The target was Immunity protein 10 from Flavobacteriales, possibly a single domain of it: MDFIAKEISISDEGFGITISICQKEDKYNPNIDLSFEEIVNSMGKYILLQKTYAEDEFETDYYYFESHDKDNCGELDDYEIVLSHSEFIIKAPNFKYKIGIDSDSILFDELKQALQYFTKDKGKLIVL

The starting binder was a nanobody, numbered sequentially along its chain: EVQLVESGGGLVQAGGSLRLSCVASGIPEMRFAVAWYRQPPGNERDWVATIPYLRGYSADSVKGRFTVSRDNAKNTLYLQMNSLEPEDTATYYCWDKIRSIWGQGTLVTVSS

A model of the two together, with the target as the first chain:
């Protein structure tokens, strides 16, 4: 177990879809003026998946991964995701993350749908 | 060689929208510490917005109007500016804290 997630976020920003799984809950308070450096230094363990949509028929969608480990970032090519109500696992040739999650049925279904969309044309999703 | 290049600035009427881009070259990713700043005429540079990993953060003066996002495929940081006001007139810069690099800036002029 690499970490236990306290926050999962899914967003679609027009250019692509982003999924993040984070050890720390975001407790940003707009009434406290944190410096840019303080925000960056408050980051815990995390992973981020982003699928950027192709702009025309001569391009393909781009699959991006990053984590708190600076060496484990870049384009995803060959990967598998295993999802259950209690764990998220991603495996790629150069890295593997096993993340504890505490999902209810609503969160689980949202994450499952996002991952199905993320893995539709590349990679593999196994739901347990 | 690492370079940040802003674009998308221009003249816009109050209430209008613009989207700024900050493209990083020579950097494989923009994670952690690339942010938007702006410098109003005759004033100091002020922080505007950043997205360190998943959630965007913005200054109170632009909260709800400006949204920051990151496109990792293109090494691009976006600033979507809606409901522009004349006081938003400034040169907008992106800044990479890790590498201590500023872009050249892009001018935004909001007319009343």
């Amino acid at each position: 177990m690499d970490f236990i997630a306290k926050e999962i976020s899914i967003s679609d920003e027009g250019f692509g879809i982003t999924i993040s799984i984070c050890q720390k809950e975001d407790k940003y308070n707009p009434n406290i003026d944190l410096s840019f450096e303080e925000i960056v230094n408050s980051m815990g363990k995390y992973i981020l998946l982003q699928k950027t949509y192709a702009e025309d028929e001569f391009e393909t969608d781009y699959y991006y991964f990053e984590s708190h480990d600076k060496d484990n970032c870049g384009e995803l090519d060959d990967y598998e995701i295993v999802l259950s109500h209690s764990e998220f696992i991603i495996k790629a040739p150069n890295f593997k993350y096993k993340i504890g999650i505490d999902s209810d049925s609503i969160l689980f279904d949202e994450l499952k749908q996002a991952l199905q969309y993320f893995t539709k044309d590349k990679g593999k999703l196994i739901v347990l | 060689e690492v370079q940040l290049v802003e674009s998308g600035g221009g003249l816009v009427q109050a209430g209008g929208s613009l989207r700024l881009s900050c493209v990083a070259s020579g950097i494989p990713e923009m994670r952690f510490a690339v942010a938007w700043y702006r410098q109003p005429p005759g004033n100091e540079r002020d922080w505007v917005a950043t997205i360190p990993y998943l959630r965007g953060y913005s200054a109170d003066s632009v909260k709800g109007r400006f949204t920051v996002s990151r496109d990792n495929a293109k090494n691009t940081l976006y600033l979507q500016m809606n409901s522009l006001e004349p006081e938003d007139t400034a040169t907008y810069y992106c800044w990479d804290k890790i590498r201590s690099i500023w872009g050249q800036g892009t001018l935004v002029t909001v007319s009343s």

All structures and binding effects described here were predicted by computation, not measured.

## Variant 1: T50V

For the T50V variant, we expected weaker binding than for the starting design, which remained the current lead. In the binder's CDR2, T50 had rested against target F36. Valine, similar in size but lacking the hydroxyl, kept that contact and added target I39, while binder F32 lost target M43. These contacts did not clearly explain the decline.

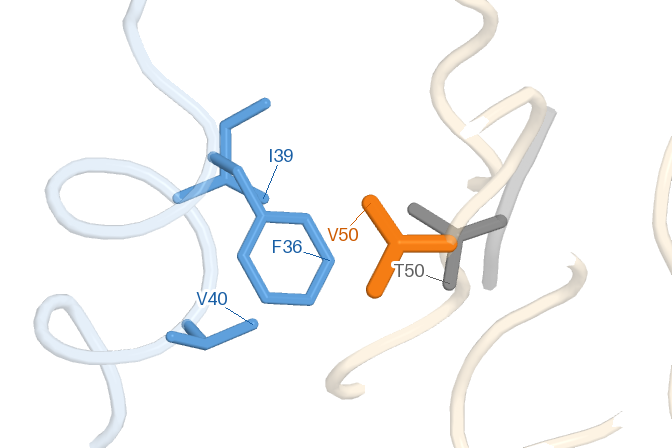
T50V near target F36, I39 and V40, with the old side chain gray, the new one orange and target residues blue. Here and below, any dashes link polar atoms that lie close in one sampled model; only those that persist from model to model count as bonds in the text.

## Variant 2: P52Y

With P52Y, also in CDR2, modelled binding rose sharply, and this variant became the current lead. Proline had touched target M43, whereas tyrosine lay against target Y28 and I39. The binder shifted its pose, bringing its Y53 onto target V40, its L54 onto M43 and its R55 into a hydrogen bond with the K24 backbone. The large ring probably covered more hydrophobic surface and helped reseat the loop.

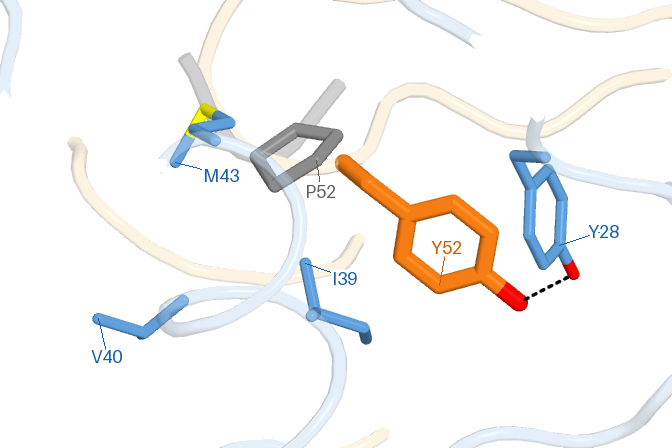
P52Y beside target Y28, I39, V40 and M43.

## Variant 3: Y53F and Y57F

In the variant carrying Y53F and Y57F, predicted recognition of the target was poorer, so neither swap was kept. Each removed a hydroxyl from CDR2. Position 53 held on to target V40 and M43 but lost F36 and Y46. Position 57 still met target Y28 but no longer hydrogen-bonded to D26. Either loss could have been responsible.

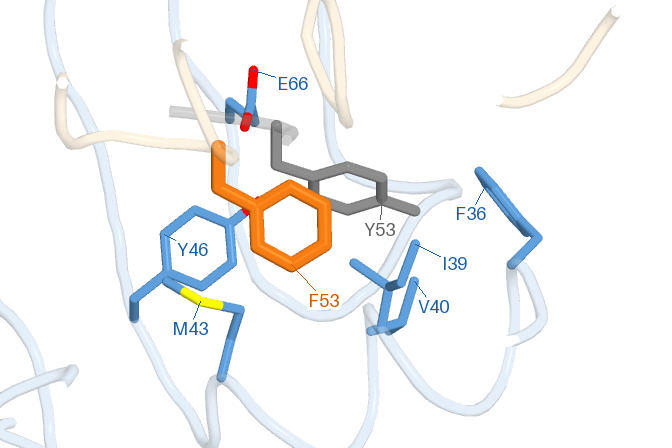
Y53F among target F36, V40, M43 and Y46.

## Variant 4: Y53N and L54Y

The pairing of Y53N and L54Y was a predicted regression from the current lead. The small, polar asparagine hydrogen-bonded to target Y46 but gave up F36 and V40. At binder position 54, tyrosine traded packing on target M43 and L48 for C22 and a hydrogen bond to the M43 backbone. The new bonds apparently did not repay the lost hydrophobic contact.

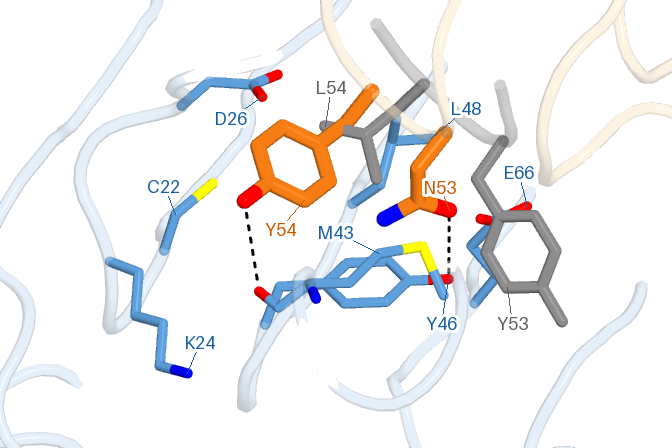
Y53N and L54Y near target C22, M43, Y46 and L48.

## Variant 5: R55T and Y57N

R55T with Y57N gave a binder likely to be looser than the current lead. Binder R55 had formed a salt bridge with target E7, bonded to the K24 backbone and lain along D26 and M43. Threonine only grazed D26. Asparagine at 57 lost tyrosine's hold on target D26 and Y28 and just brushed P30. Both replacements seemed too short to reach the old partners.

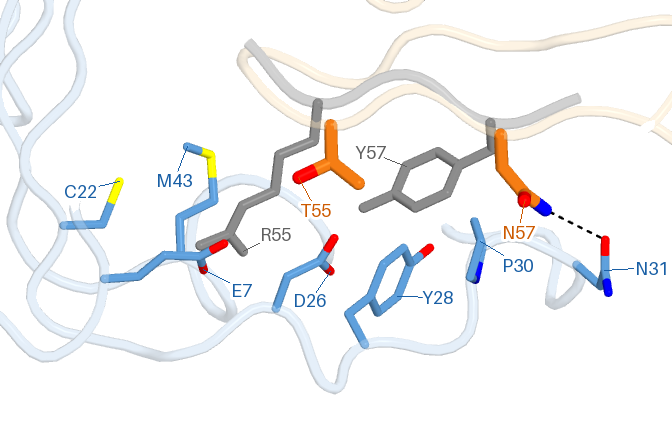
R55T and Y57N facing target E7, D26, Y28 and P30.

## Variant 6: R31L and Y53G

Making R31L and Y53G was predicted to leave recognition about the same, and the current lead stayed. In CDR1, R31 had only skimmed the target, and leucine found no lasting partner. Glycine gave up Y53's packing on target F36, V40, M43 and Y46, but binder F32 picked up V40 and M43. That compensation may explain why a whole ring could be spared.

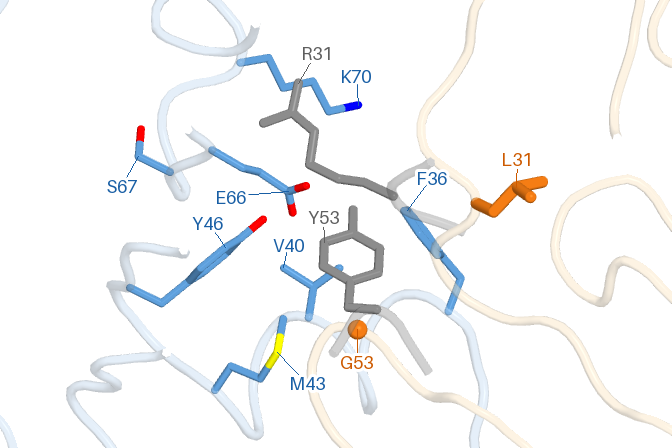
R31L and Y53G near target F36, V40, M43, Y46 and K70.

## Variant 7: R55Q and I98G

For R55Q with I98G, we expected weaker binding than the current lead's. Glutamine still hydrogen-bonded to target E7, but being neutral it made no salt bridge, and arginine's other contacts disappeared. In CDR3, glycine left target F36 almost untouched where I98 had leaned on it. Binder L54 also lost target M43 and L48, so there were several possible causes.

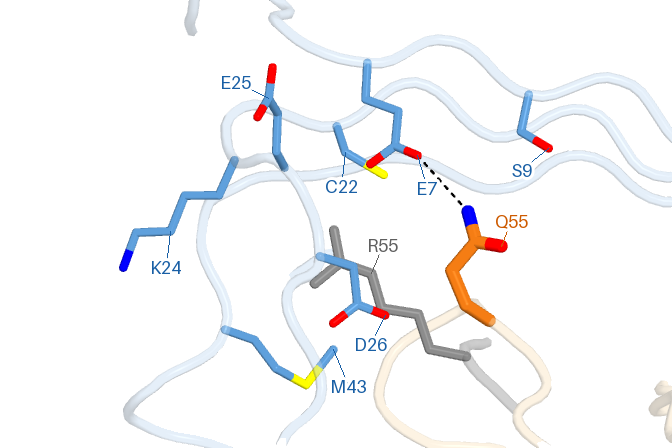
R55Q near target E7, K24, D26 and M43.

## Variant 8: Y57F and I98L

When Y57F and I98L were tried together, modelled binding dropped, and both were set aside. Leucine met target F36 as isoleucine had. Phenylalanine kept the packing on target D26 and Y28 but could not hydrogen-bond to D26. This echoed variant 3 and suggested that the binder's Y57 hydroxyl mattered, although it was not tested alone.

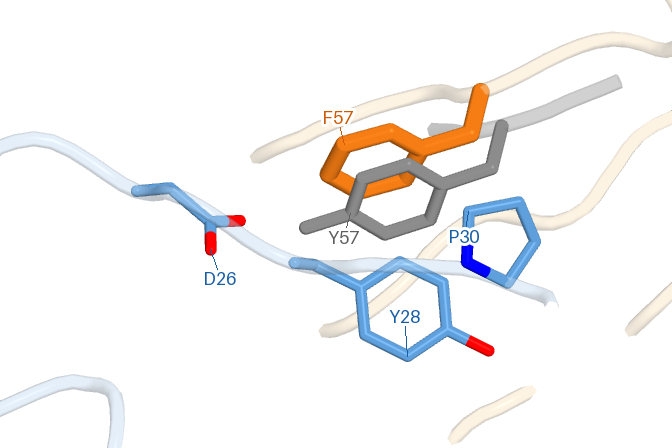
Y57F beside target D26, Y28 and P30.

## Variant 9: R31L and Y52R

In the R31L and Y52R variant, computed recognition was poorer than the current lead's. Leucine again had no steady contact. Arginine kept target Y28 and gained a salt bridge with D26 and a hydrogen bond to S42, but lost I39, while binder L54 lost target M43. Since R31L had appeared harmless in variant 6, Y52R was the likelier cause. Exposed polar bonds compete with water and may be poor substitutes for hydrophobic packing.

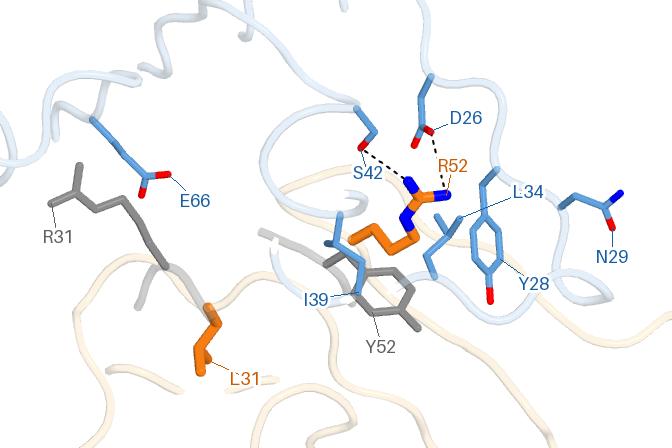
Y52R and R31L with target D26, Y28, I39, S42 and E66.

## Variant 10: Y53D and I98V

Y53D with I98V was a large predicted regression from the current lead. Aspartate abandoned tyrosine's hydrophobic partners and sat close to the negatively charged target E66. The shorter valine lost steady contact with target F36. Because glycine had been tolerated at binder position 53, charge repulsion was a better explanation than the missing ring alone, though I98V may have added to it.

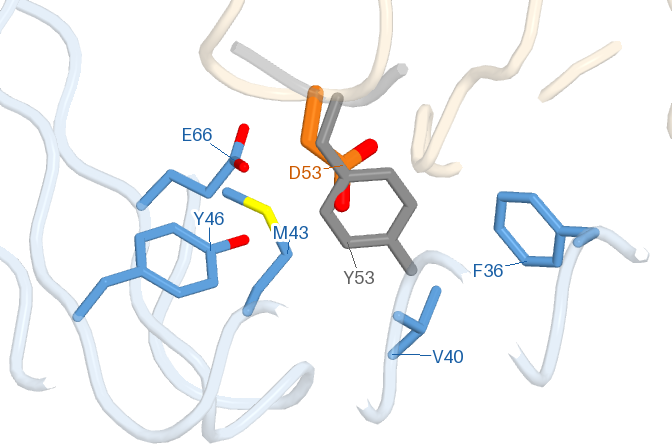
Y53D near target F36, M43, Y46 and E66.

## Variant 11: Y53G and L54P

Y53G with L54P gave a binder likely to be tighter, and it became the current lead. Glycine made only glancing contacts where tyrosine had packed. Proline kept leucine's partners, target M43, Y46 and L48, and added C22, while framework W47 of the binder gained target N31 and I32. Glycine permits unusual backbone angles and proline restricts them, so the pair may have set CDR2 in a better-fitting shape.

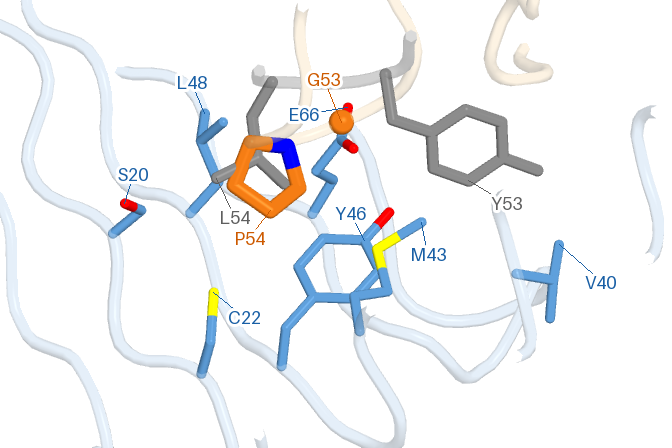
Y53G and L54P against target C22, M43, Y46 and L48.

## Variant 12: P54S and S58G

Making P54S and S58G was predicted to worsen recognition, so the current lead stood. Serine hydrogen-bonded to target S20 but surrendered proline's packing on C22, M43, Y46 and L48. Binder position 58 merely brushed target P30 before and after. The contacts pointed to position 54, where a small polar side chain seemed ill suited to a largely hydrophobic patch.

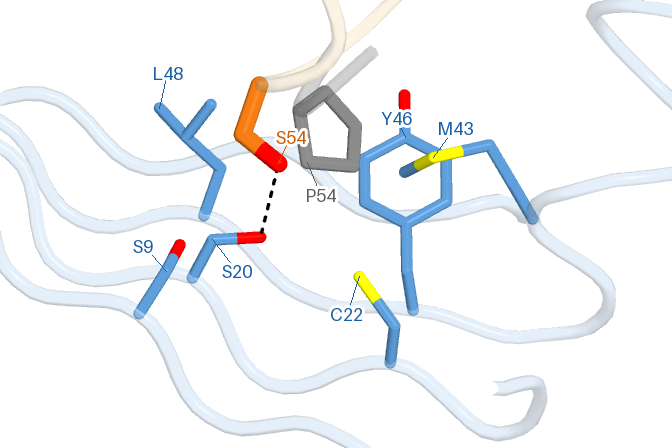
P54S near target S20, C22, M43, Y46 and L48.

## Variant 13: R31Y and T50I

For R31Y with T50I, we expected binding on par with the current lead, which was retained. In that lead, binder R31 touched target E66 and K70 and bonded to the S67 backbone. Tyrosine lost E66 but kept the others and added a bond to the H68 backbone. Isoleucine could not make T50's hydrogen bond to target D33 and only grazed I39. The effects may have been small, or may have cancelled.

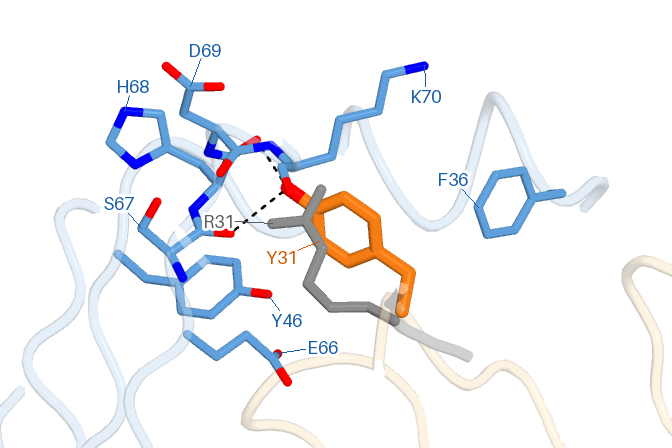
R31Y beside target E66, S67, H68 and K70.

## Variant 14: G53F and Y57E

With G53F and Y57E, modelled binding fell below the current lead's. Phenylalanine made firmer contact with target L48 and E66 than glycine had. Glutamate, however, lost tyrosine's packing on target Y28, P30, L34 and I39 and brought a negative charge near D26. Lost packing and repulsion were plausible causes, though replacing the glycine could also have strained the loop.

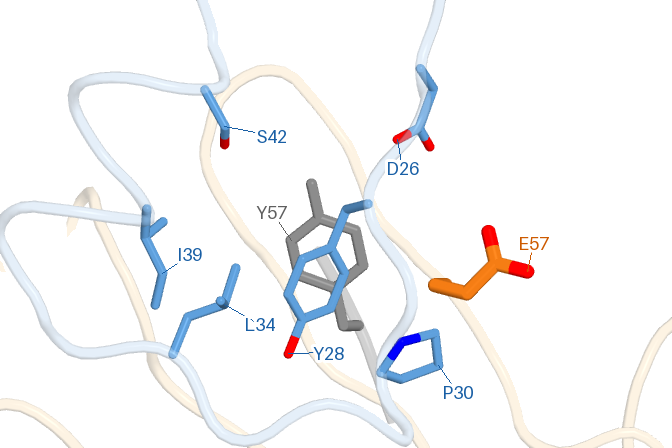
Y57E near target D26, Y28, P30, L34 and I39.

## Variant 15: R31P and I98Y

In the R31P and I98Y variant, predicted recognition was better, making it the current lead. Proline left arginine's partners, target E66, S67 and K70, and settled on F36. Tyrosine met that same F36, as isoleucine had, but offered an aromatic face. CDR1 and CDR3 together may have enclosed the target's ring more fully, but neither swap could be credited separately.

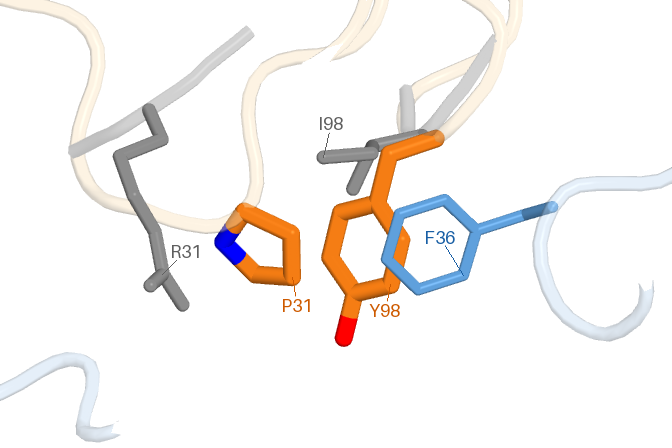
R31P and I98Y around target F36, with the old binder laid onto the new pose.

## Variant 16: Y52F and Y98V

Y52F with Y98V was a predicted step back from the current lead. Phenylalanine kept all of Y52's partners, by then target F36, I39, V40 and M43, and valine still touched F36. The direct contacts therefore explained little. Valine offered less surface, and backbone hydrogen bonds were lost elsewhere, between binder R55 and target S42 and between binder D60 and target N31.

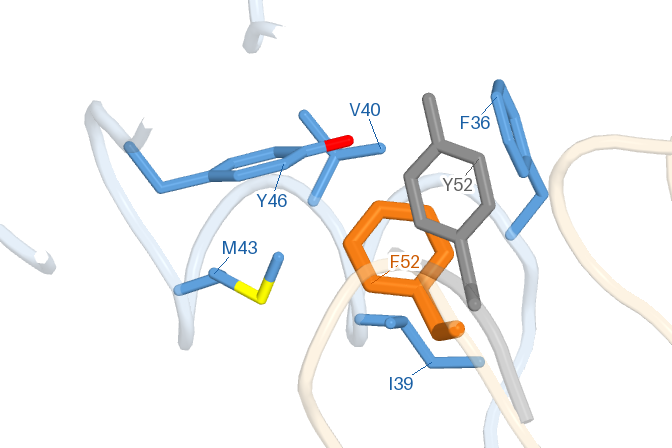
Y52F against target F36, I39, V40 and M43.

## Variant 17: Y52L and Y57E

Y52L with Y57E gave a binder likely to be far looser than the current lead. Leucine kept target I39 and M43 and gained Y28, but lost F36 and V40. Binder Y57 had packed on target P30, L34 and I39 and hydrogen-bonded to D33 and the L34 backbone, whereas glutamate held nothing steadily. The pose shifted and binder Y37 lost its bond to target D33, suggesting that the two tyrosines had helped hold the binder in place.

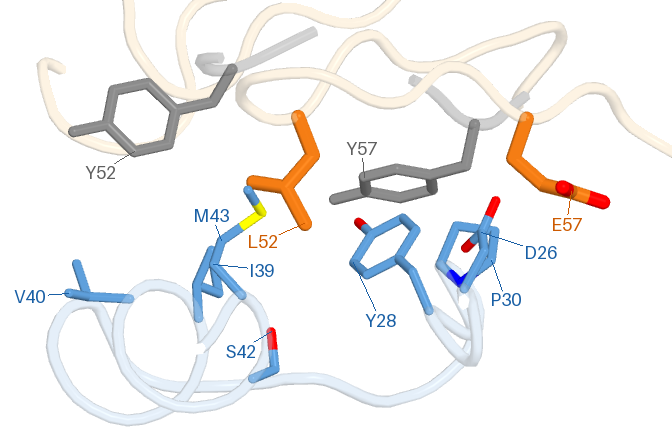
Y52L and Y57E near target Y28, P30, I39, V40 and M43.

## Variant 18: Y52W and Y98F

Making Y52W and Y98F was predicted to weaken recognition, and neither was kept. Phenylalanine still met target F36. Tryptophan retained target I39 and M43 but lost F36 and V40, while binder A33, Y37 and W47 lost target F36, D33 and N31, respectively. The larger ring may have fitted poorly, although Y98's missing hydroxyl could also have counted.

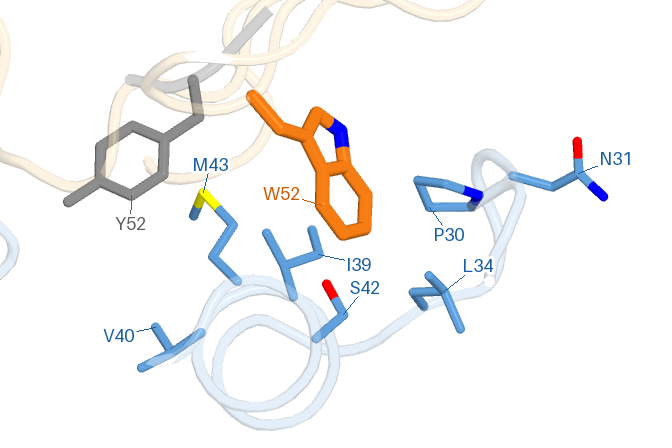
Y52W beside target I39, V40 and M43.

## The final design

The best design was variant 15, carrying R31P, P52Y, Y53G, L54P and I98Y. It was predicted to bind far better than the start, with a confidently modelled interface.

Final sequence: EVQLVESGGGLVQAGGSLRLSCVASGIPEMPFAVAWYRQPPGNERDWVATIYGPRGYSADSVKGRFTVSRDNAKNTLYLQMNSLEPEDTATYYCWDKYRSIWGQGTLVTVSS

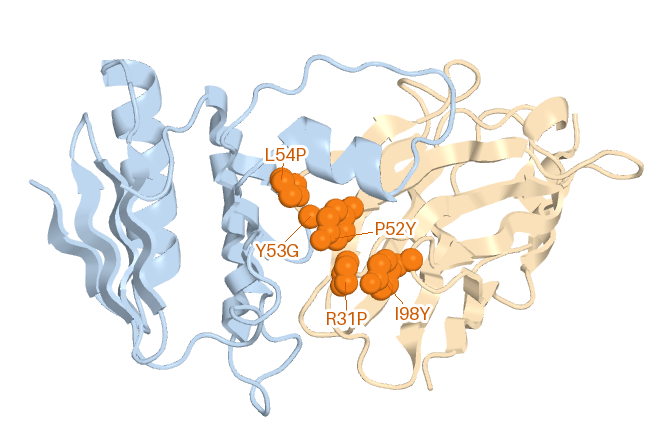
The whole final complex, with the target pale blue, the binder pale orange and side chains that differ from the start as orange spheres.

## What this target wants

The predictions favored hydrophobic cover for the target's helical F36, I39, V40 and M43. Tyrosine at binder position 52 touched all four and gave the only gain traceable to a single swap. Binder P31 and Y98 added contact with F36, while P54, following G53, covered target C22, M43 and Y46.

Around that core, the models favored a long, positive side chain at binder 55 for target E7, and a ring with a hydroxyl at 57 for target P30, D33 and L34, though both positions were only ever changed in pairs. Binder Y37, T50 and K97 also engaged target D33. Framework residues 70 to 74 and Y78, never swapped, met target F15, Q50, T52 and E55 in both the starting and final designs.

The predictions argued against acidic residues at binder 53 or 57, near target E66 and D26, against shortening R55 or Y57, and against trading hydrophobic packing at 52 or 54 for polar bonds.